# Fitting a minibinder to a bacterial endonuclease

The surface covered by this binder lies on a bacterial endonuclease, where strands bearing leucine and alanine side chains are bordered by loops and a helix. The binder is a helical miniprotein of 63 residues.

Target sequence: MAPNAEVASAAWSVYIVLCQDGSLYTGISTDVARRFDEHRSGRGAKFFRSRIPLAVAYRETGHDRASASRREAAIKKLSKRRKLALIEAAGGRETL

Starting binder sequence: QEEDSAEYLAALSAIARRTPPEEVVRSFGKRLSDRLLRRVFVESGVLTEEEAERLIEAYRRSQ

Computed backbone of the complex, before any changes:
């Protein structure tokens, strides 16, 4: 069986969570839905100890771990306004 | 905190435009007031005020 890992390993996503207070959290995961449930239940990132997650507001699929990590870092450097612009633009392009 | 900031409402509305209304209510309903939920549905253009009221009432009743 030949490794086709780079095509199949495009399993990483970069995502943004919108919180009840309007704050935004950026992360990466191979299973965004499960990770979001961990965040909501208090078993996730420390960021959510004082902030209530509402929804996954943005998702970029098709990354490997290294590219997801680089993209996560790039998104974290954006202003809140720029992150919200990503979220608004994604509303018109629902499929990735 | 101000639940009505324009940027916050725009983000909620963007999510609502790409999410079935029943799922929006399940995702937001435990955390957002009925007033803000109605604004989200109306501002996003997904539901009329009357439709939003009915959906939110049905959700609250089921909880």
């Amino acid at each position: 069986m030949a490794p086709n890992a780079e095509v199949a390993s495009a399993a990483w996503s970069v995502y943004i969570v919108l919180c009840q207070d309007g704050s935004l959290y950026t992360g990466i995961s191979t299973d965004v839905a499960r990770r979001f449930d961990e965040h909501r239940s208090g078993r996730g990132a420390k960021f959510f100890r004082s902030r209530i997650p509402l929804a996954v507001a943005y998702r970029e699929t098709g990354h490997d771990r290294a590219s997801a990590s680089r993209r996560e870092a790039a998104i974290k450097k954006l202003s809140k306004r720029r992150k919200l612009a990503l979220i608004e633009a994604a509303g018109g392009r629902e499929t990735l | 905190q101000e639940e009505d900031s324009a940027e916050y409402l725009a983000a909620l509305s963007a999510i609502a435009r790409r999410t079935p209304p029943e799922e929006v209510v399940r995702s937001f309903g435990k955390r957002l007031s009925d007033r803000l939920l109605r604004r989200v549905f109306v501002e996003s253009g997904v539901l009329t005020e009357e439709e939003a009221e009915r959906l939110i009432e049905a959700y609250r009743r089921s909880q």

Every structure and every gain or loss of binding described here is a computational prediction, unconfirmed by measurement. Mutations always belong to the binder. Each variant is made from, and compared with, the incumbent, meaning the best design so far.

## The first helix and the loop after it

Q: What happens when I15L and R18L enter the first helix together?

A: Predicted binding is far weaker. In the starting binder, Ile15 rests on target Ala57, while Arg18 hydrogen-bonds to that alanine's backbone and touches target Gly91 and Glu94. A leucine side chain cannot make that bond, a plausible cost, but the variant has no reliable placement and neither mutation is tested alone.

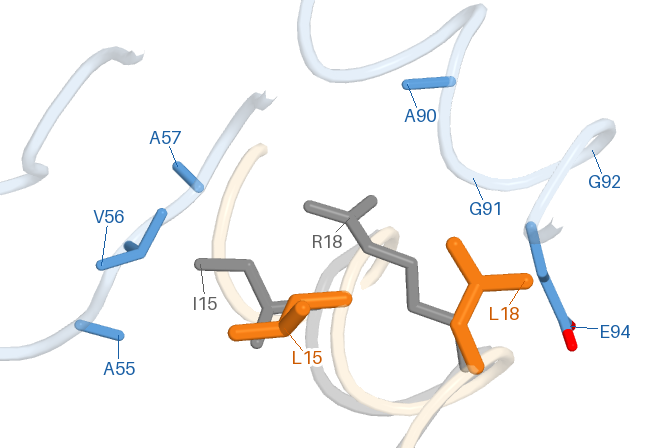
I15L and R18L are overlaid on the earlier pose near target Ala57, Gly91 and Glu94, with old side chains gray, new ones orange and target residues blue. In every panel, a dashed line is a polar contact in that particular model; some don't hold up in repeat predictions, and the text doesn't count them.

Q: How does T19D, in the following loop, fare?

A: It is a much poorer predicted binder. Binder Thr19 has no lasting contact with the target, and the aspartate variant cannot be placed with confidence, so contacts leave the result unexplained.

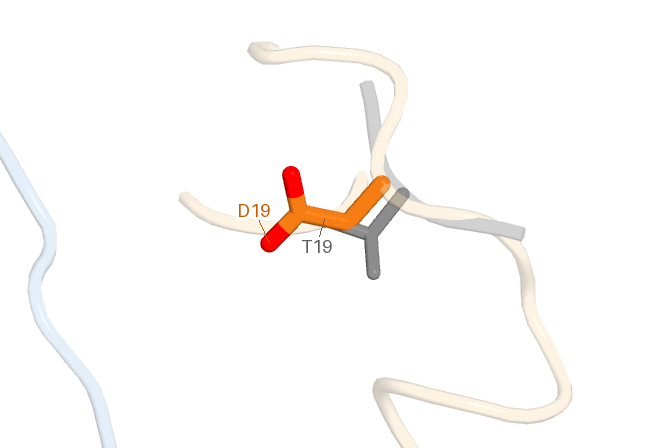
T19D is overlaid on the earlier pose, with no target residue close enough to draw.

Q: Y8F removes a hydroxyl from the first helix. What follows?

A: The modelled interface deteriorates. Binder Tyr8 lies against target Leu18, Gln20 and Gly22 and hydrogen-bonds to the Gln20 backbone. Phenylalanine keeps Leu18 and Gly22 and reaches target Leu54, but gives up Gln20. In this setting, the new hydrophobic contact apparently does not repay that loss.

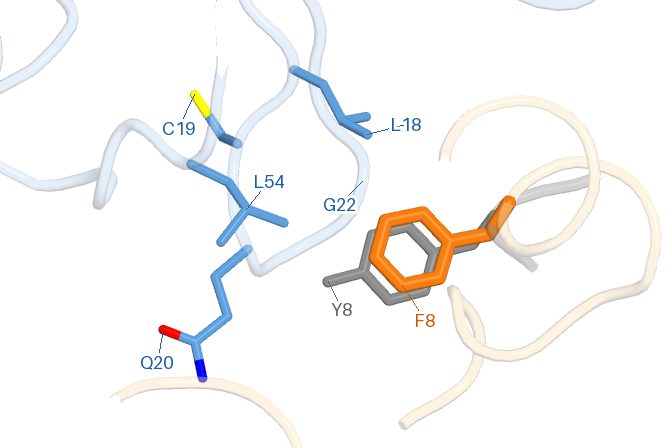
Y8F is shown with target Leu18, Gln20, Gly22 and Leu54.

Q: What do Y8Q, A10E and A11L do in the same helix?

A: The variant comes out far behind in the prediction, with no dependable binding pose. The binder loses its Tyr8 ring, gains an acid where Ala10 grazes target Glu88, and adds bulk where Ala11 skims target Leu18, Leu84 and Ile87. Lost packing, charge repulsion and crowding are all possible causes.

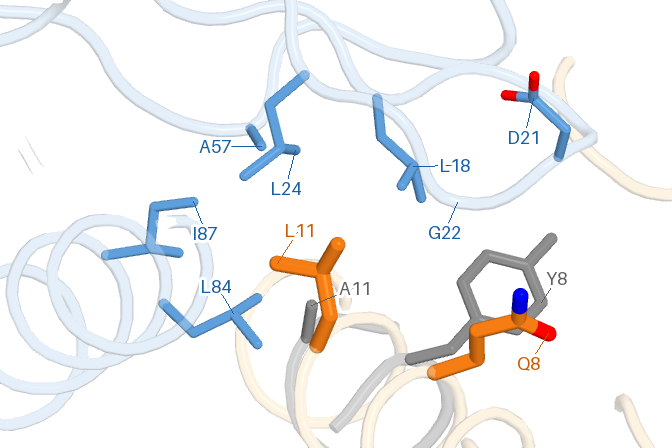
Y8Q and A11L appear with target Leu18, Gly22, Leu84 and Ile87.

## Along the target's loops and helices

Q: What comes of A6P in the first helix with R31N in the loop after the second?

A: Predicted binding is stronger, and this variant becomes the incumbent. Binder position 6 makes no steady contact either way. Asn31 keeps the arginine's backbone hydrogen bond to target Gln20 and its packing against Gln20 and Ile52, while leaving target Leu54. No new contact explains the gain, and neither mutation can claim it alone.

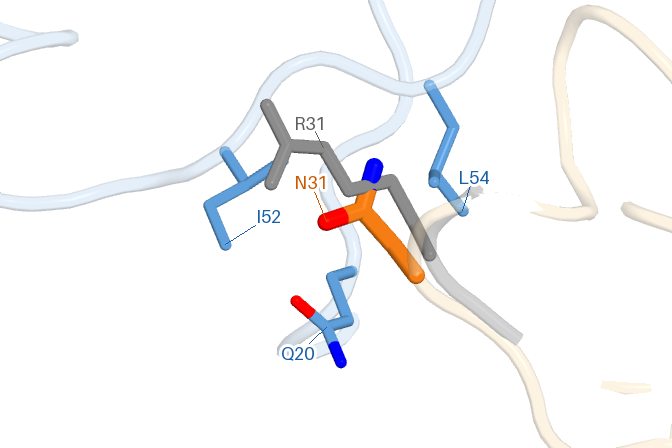
R31N is shown with target Gln20, Ile52 and Leu54.

Q: How does E2I, near the binder's amino terminus, compare?

A: It comes out ahead in the prediction and is carried forward. Binder Glu2 touches target Asp21, whereas Ile2 covers both Asp21 and Gly22. The mutation probably relieves repulsion between acids while adding nonpolar packing on this loop.

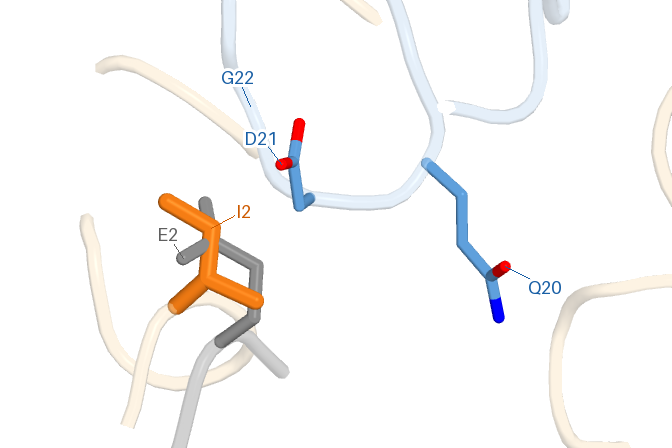
E2I appears beside target Gln20, Asp21 and Gly22.

Q: Y8F and A10R in the first helix join S27N in the second. What is the result?

A: The modelled interface improves, and all three enter the incumbent. Binder Arg10 turns alanine's simple contact with target Glu88 into a salt bridge. Binder Asn27 hydrogen-bonds to target Arg40, where serine only brushes target Leu54. Binder Phe8 loses tyrosine's hydrogen bond but keeps target Leu18, Gln20 and Gly22 and adds Leu54. Since Y8F alone ranks worse in the starting design, the new polar contacts may supply the gain, though nothing isolates them.

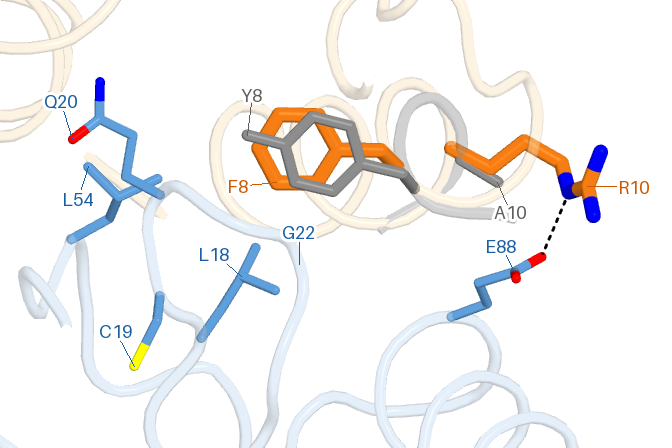
Y8F and A10R are shown with target Leu18, Gln20, Leu54 and Glu88.

Q: What does the loop mutation T19D do in this incumbent?

A: Predicted binding is about the same, and the incumbent stays. Neither side chain contacts the target steadily. Nearby, binder Ala14 gains target Ile87, and binder Arg18 trades a hydrogen bond to the Ile87 backbone for one to target Val56. The contrast with the earlier T19D suggests that a mutation's cost depends on the rest of the design.

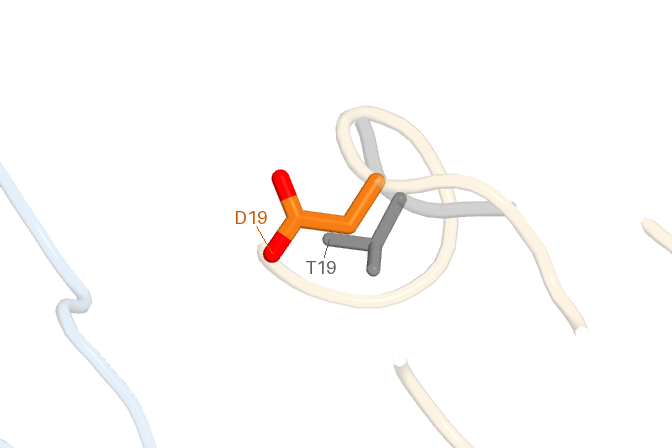
T19D is shown with no target residue near enough to draw.

Q: What if I2E restores the glutamate near the amino terminus?

A: The variant ranks worse. Binder Glu2 keeps target Asp21 but loses Gly22, and binder Leu32 slips off target Leu54. This reversal supports the inference that isoleucine suits the acidic loop better than another acid does.

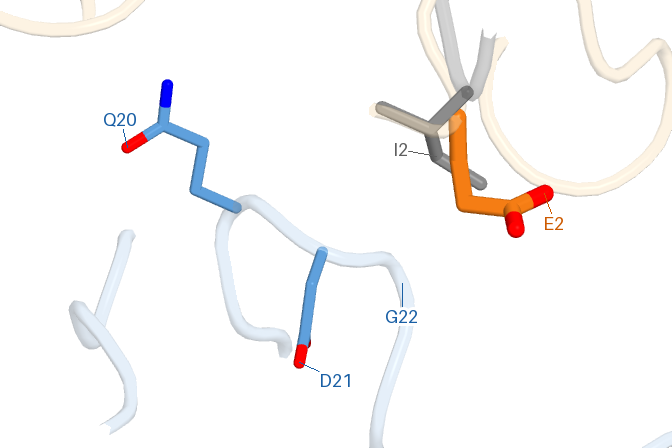
I2E appears beside target Gln20, Asp21 and Gly22.

## Around target Ala57 and Leu54

Q: How does R18Q, at the end of the first helix, fare with the loop mutation K30P?

A: The pair ranks about level and is not kept. Binder Gln18 still touches target Ala90 and Gly91 but lacks arginine's hydrogen bonds to the backbones of target Ala57 and Ile87. New packing, of binder Ala14 on Ile87 and binder Arg17 on Gly91, may compensate. Binder position 30 has no steady contact before or after.

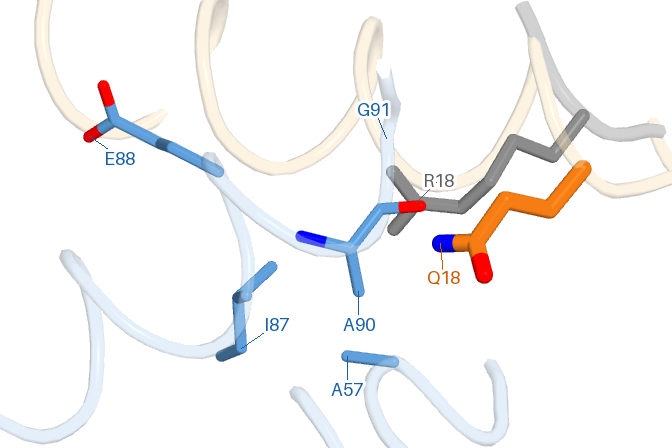
R18Q is shown with target Ala57, Ile87, Ala90 and Gly91.

Q: And if R18Q is paired with the loop mutation N31Y?

A: Predicted binding is far weaker. Binder Gln18 retains only target Gly91, and binder Tyr31 lies on target Ile52 and Leu54 without the bond to Gln20. Binder Asn27 and Leu32 lose target Arg40 and Leu54, respectively. Binder Ala14 gains target Ile87 and binder Arg17 bonds to the Gly91 backbone, but this seems too little when hydrogen bonds go at several sites together.

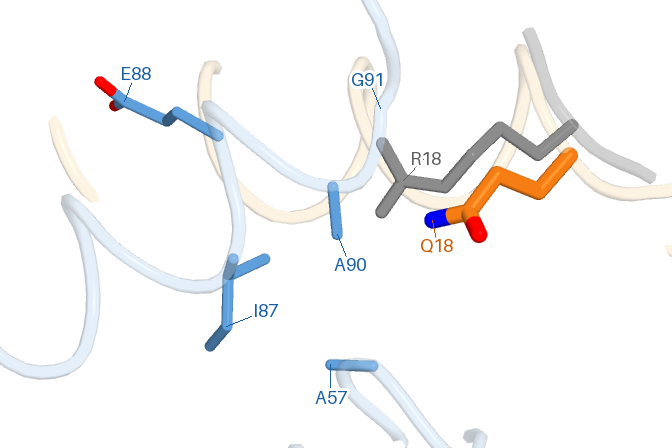
R18Q appears with target Ala57, Ile87, Glu88, Ala90 and Gly91.

Q: What is the effect of F28I in the second helix?

A: The prediction hardly moves, so binder Phe28 stays. Isoleucine keeps the ring's contact with target Leu54 and adds Ala55, while binder Asn31 gains Leu54 and binder Leu32 loses it. Hydrophobic cover appears sufficient here, with or without a ring.

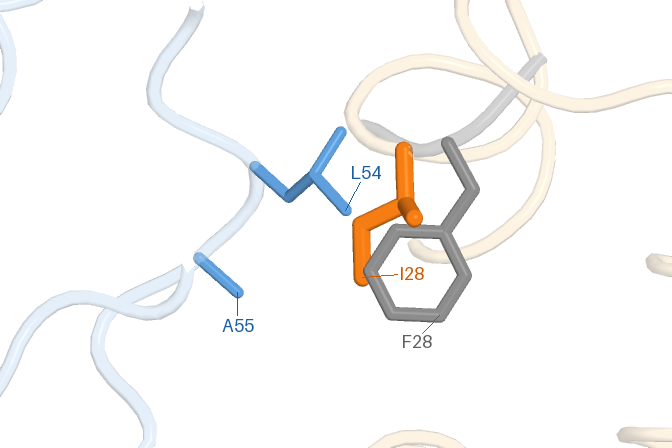
F28I is shown against target Leu54 and Ala55.

Q: What follows from R10N and R18H in the first helix?

A: The variant is a far poorer predicted binder and has no trustworthy pose. The incumbent's arginines supply the salt bridge to target Glu88 and the bonds to the target backbone at Ala57 and Ile87. Shorter, largely neutral side chains probably cannot replace them, though each mutation's share is unknown.

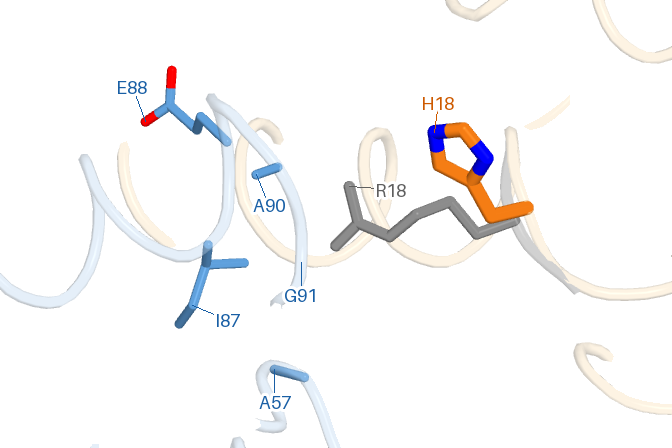
R18H is overlaid on the earlier pose near target Ala57, Ile87 and Gly91.

Q: How do T19D, F28I and N31Y, in and around the second helix, behave together?

A: They draw level in the prediction, leaving the incumbent in place. Binder Asp19 has no steady contact, Ile28 holds target Leu54, and Tyr31 again exchanges target Gln20 for Leu54. Binder Ala11 and Ala14 gain target Leu18 and Ile87, and the bond from binder Asn27 to target Arg40 shifts to the backbone. Binder Arg18 loses target Ile87 and Gly91 but keeps Ala57. These surviving bonds may explain why tyrosine is tolerated here, unlike alongside R18Q.

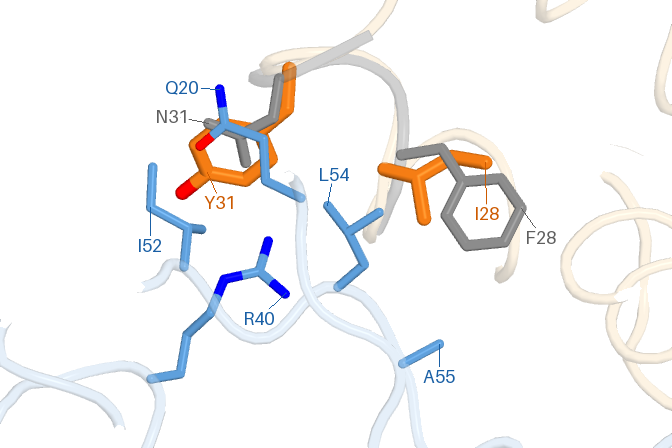
N31Y and F28I appear with target Gln20, Arg40, Ile52 and Leu54.

## Around target Leu18 and Gln20

Q: What happens with I2E and N31F in the loops and A14K in the first helix?

A: The variant ranks far worse and cannot be placed reliably. I2E, which removes the isoleucine on target Asp21 and Gly22, is already unfavorable alone. Lysine may also crowd target Ile87 and Glu88, which binder Ala14 just grazes, and phenylalanine may disturb the bond to target Gln20.

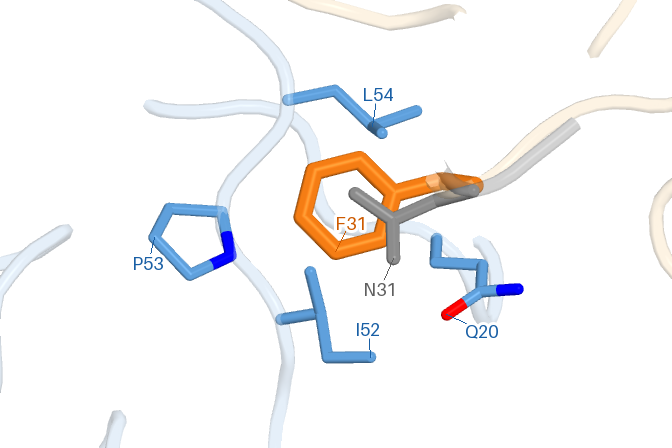
N31F is overlaid on the earlier pose beside target Gln20, Ile52 and Leu54.

Q: What about L12F in the first helix with the loop mutations N31D and L32R?

A: Predicted binding is much weaker, and no convincing pose emerges. In the incumbent, Leu12 and Leu32 meet target Leu18 and Leu54, respectively, and Asn31 bonds to target Gln20. A larger ring and new charges may fit this mostly nonpolar patch badly, but their effects cannot be separated.

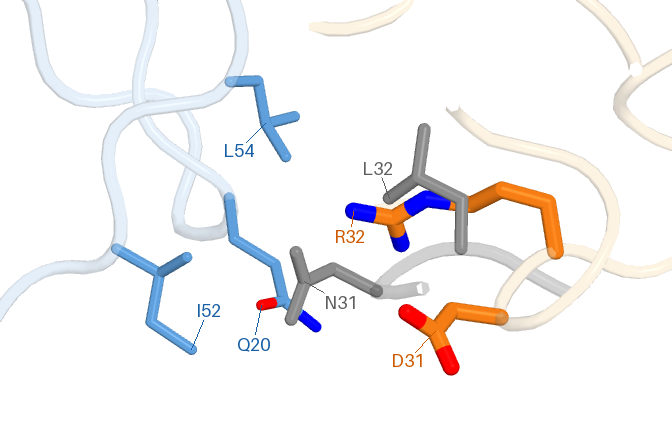
N31D and L32R are shown with target Gln20, Ile52 and Leu54.

Q: I2V shortens a side chain near the amino terminus, and N27Q lengthens one in the second helix. What results?

A: The variant comes out behind in the prediction. Binder Val2 keeps target Asp21 but misses Gly22. Binder Gln27 loses the hydrogen bond to target Arg40 and merely brushes Arg40, Leu54 and Ala55. Both mutations preserve chemical character, so length probably matters at one or both sites.

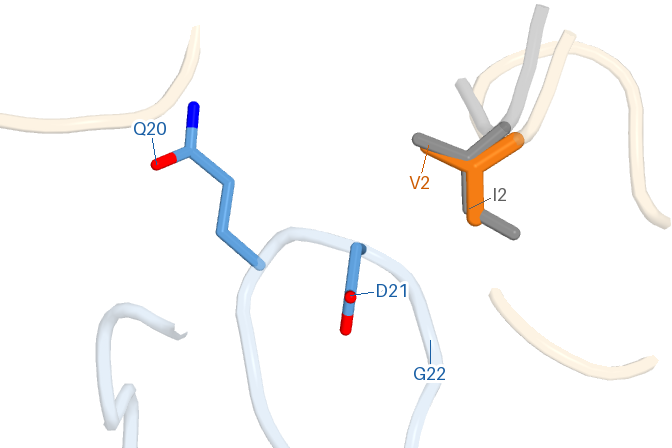
I2V appears beside target Gln20, Asp21 and Gly22.

Q: How does F8L in the first helix compare?

A: The modelled interface deteriorates sharply. Binder Leu8 keeps target Leu18 and Gly22 but loses Gln20 and Leu54. Elsewhere in the binder, Ile2 shifts from target Gly22 to Gln20, Ile15 leaves target Leu18, and Arg18 loses its bond to target Ile87, although Asn31 gains target Leu54. A broad aromatic ring seems to span this patch as leucine cannot.

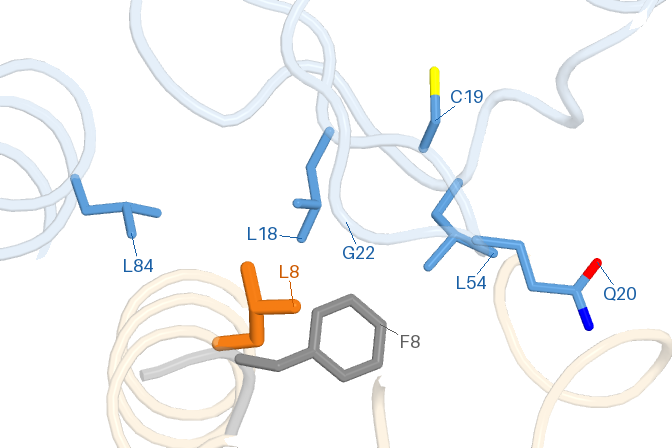
F8L is shown with target Leu18, Gln20, Gly22, Leu54 and Leu84.

## The whole interface

The best design carries E2I, A6P, Y8F, A10R, S27N and R31N. It is a far better predicted binder than the start, with a confidently modelled interface.

Final binder sequence: QIEDSPEFLRALSAIARRTPPEEVVRNFGKNLSDRLLRRVFVESGVLTEEEAERLIEAYRRSQ

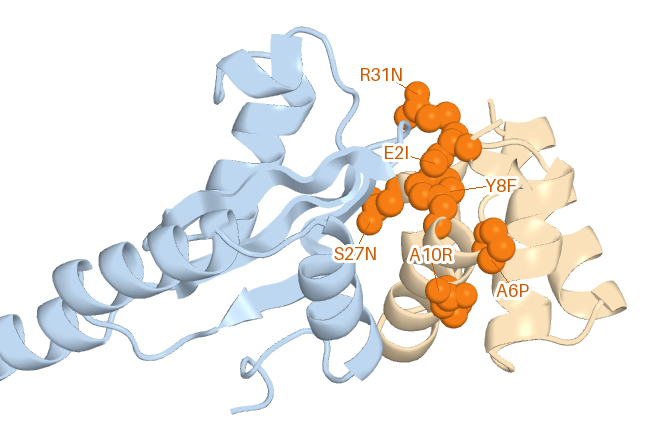
The final complex shows the target in pale blue and the binder in pale orange, with side chains that differ from the start as orange spheres.

The predictions favor a hydrophobic center over target Leu18, Leu54, Ala55 and Ala57, built from an aromatic ring at binder position 8 and nonpolar side chains at 12, 15, 28 and 32. Position 28 accepts phenylalanine or isoleucine, while the evidence for 12, 15 and 32 comes only from contacts and combined mutations.

Around that center, they favor binder Ile2 on target Asp21 and Gly22, binder Arg10 opposite target Glu88, and binder Arg18 reaching the target backbone at Ala57 and Ile87. Compact asparagines at binder positions 27 and 31 suit target Arg40 and Gln20, respectively. The predictions argue against an acid at binder position 2, leucine in place of the ring at 8, and giving up several polar contacts at once.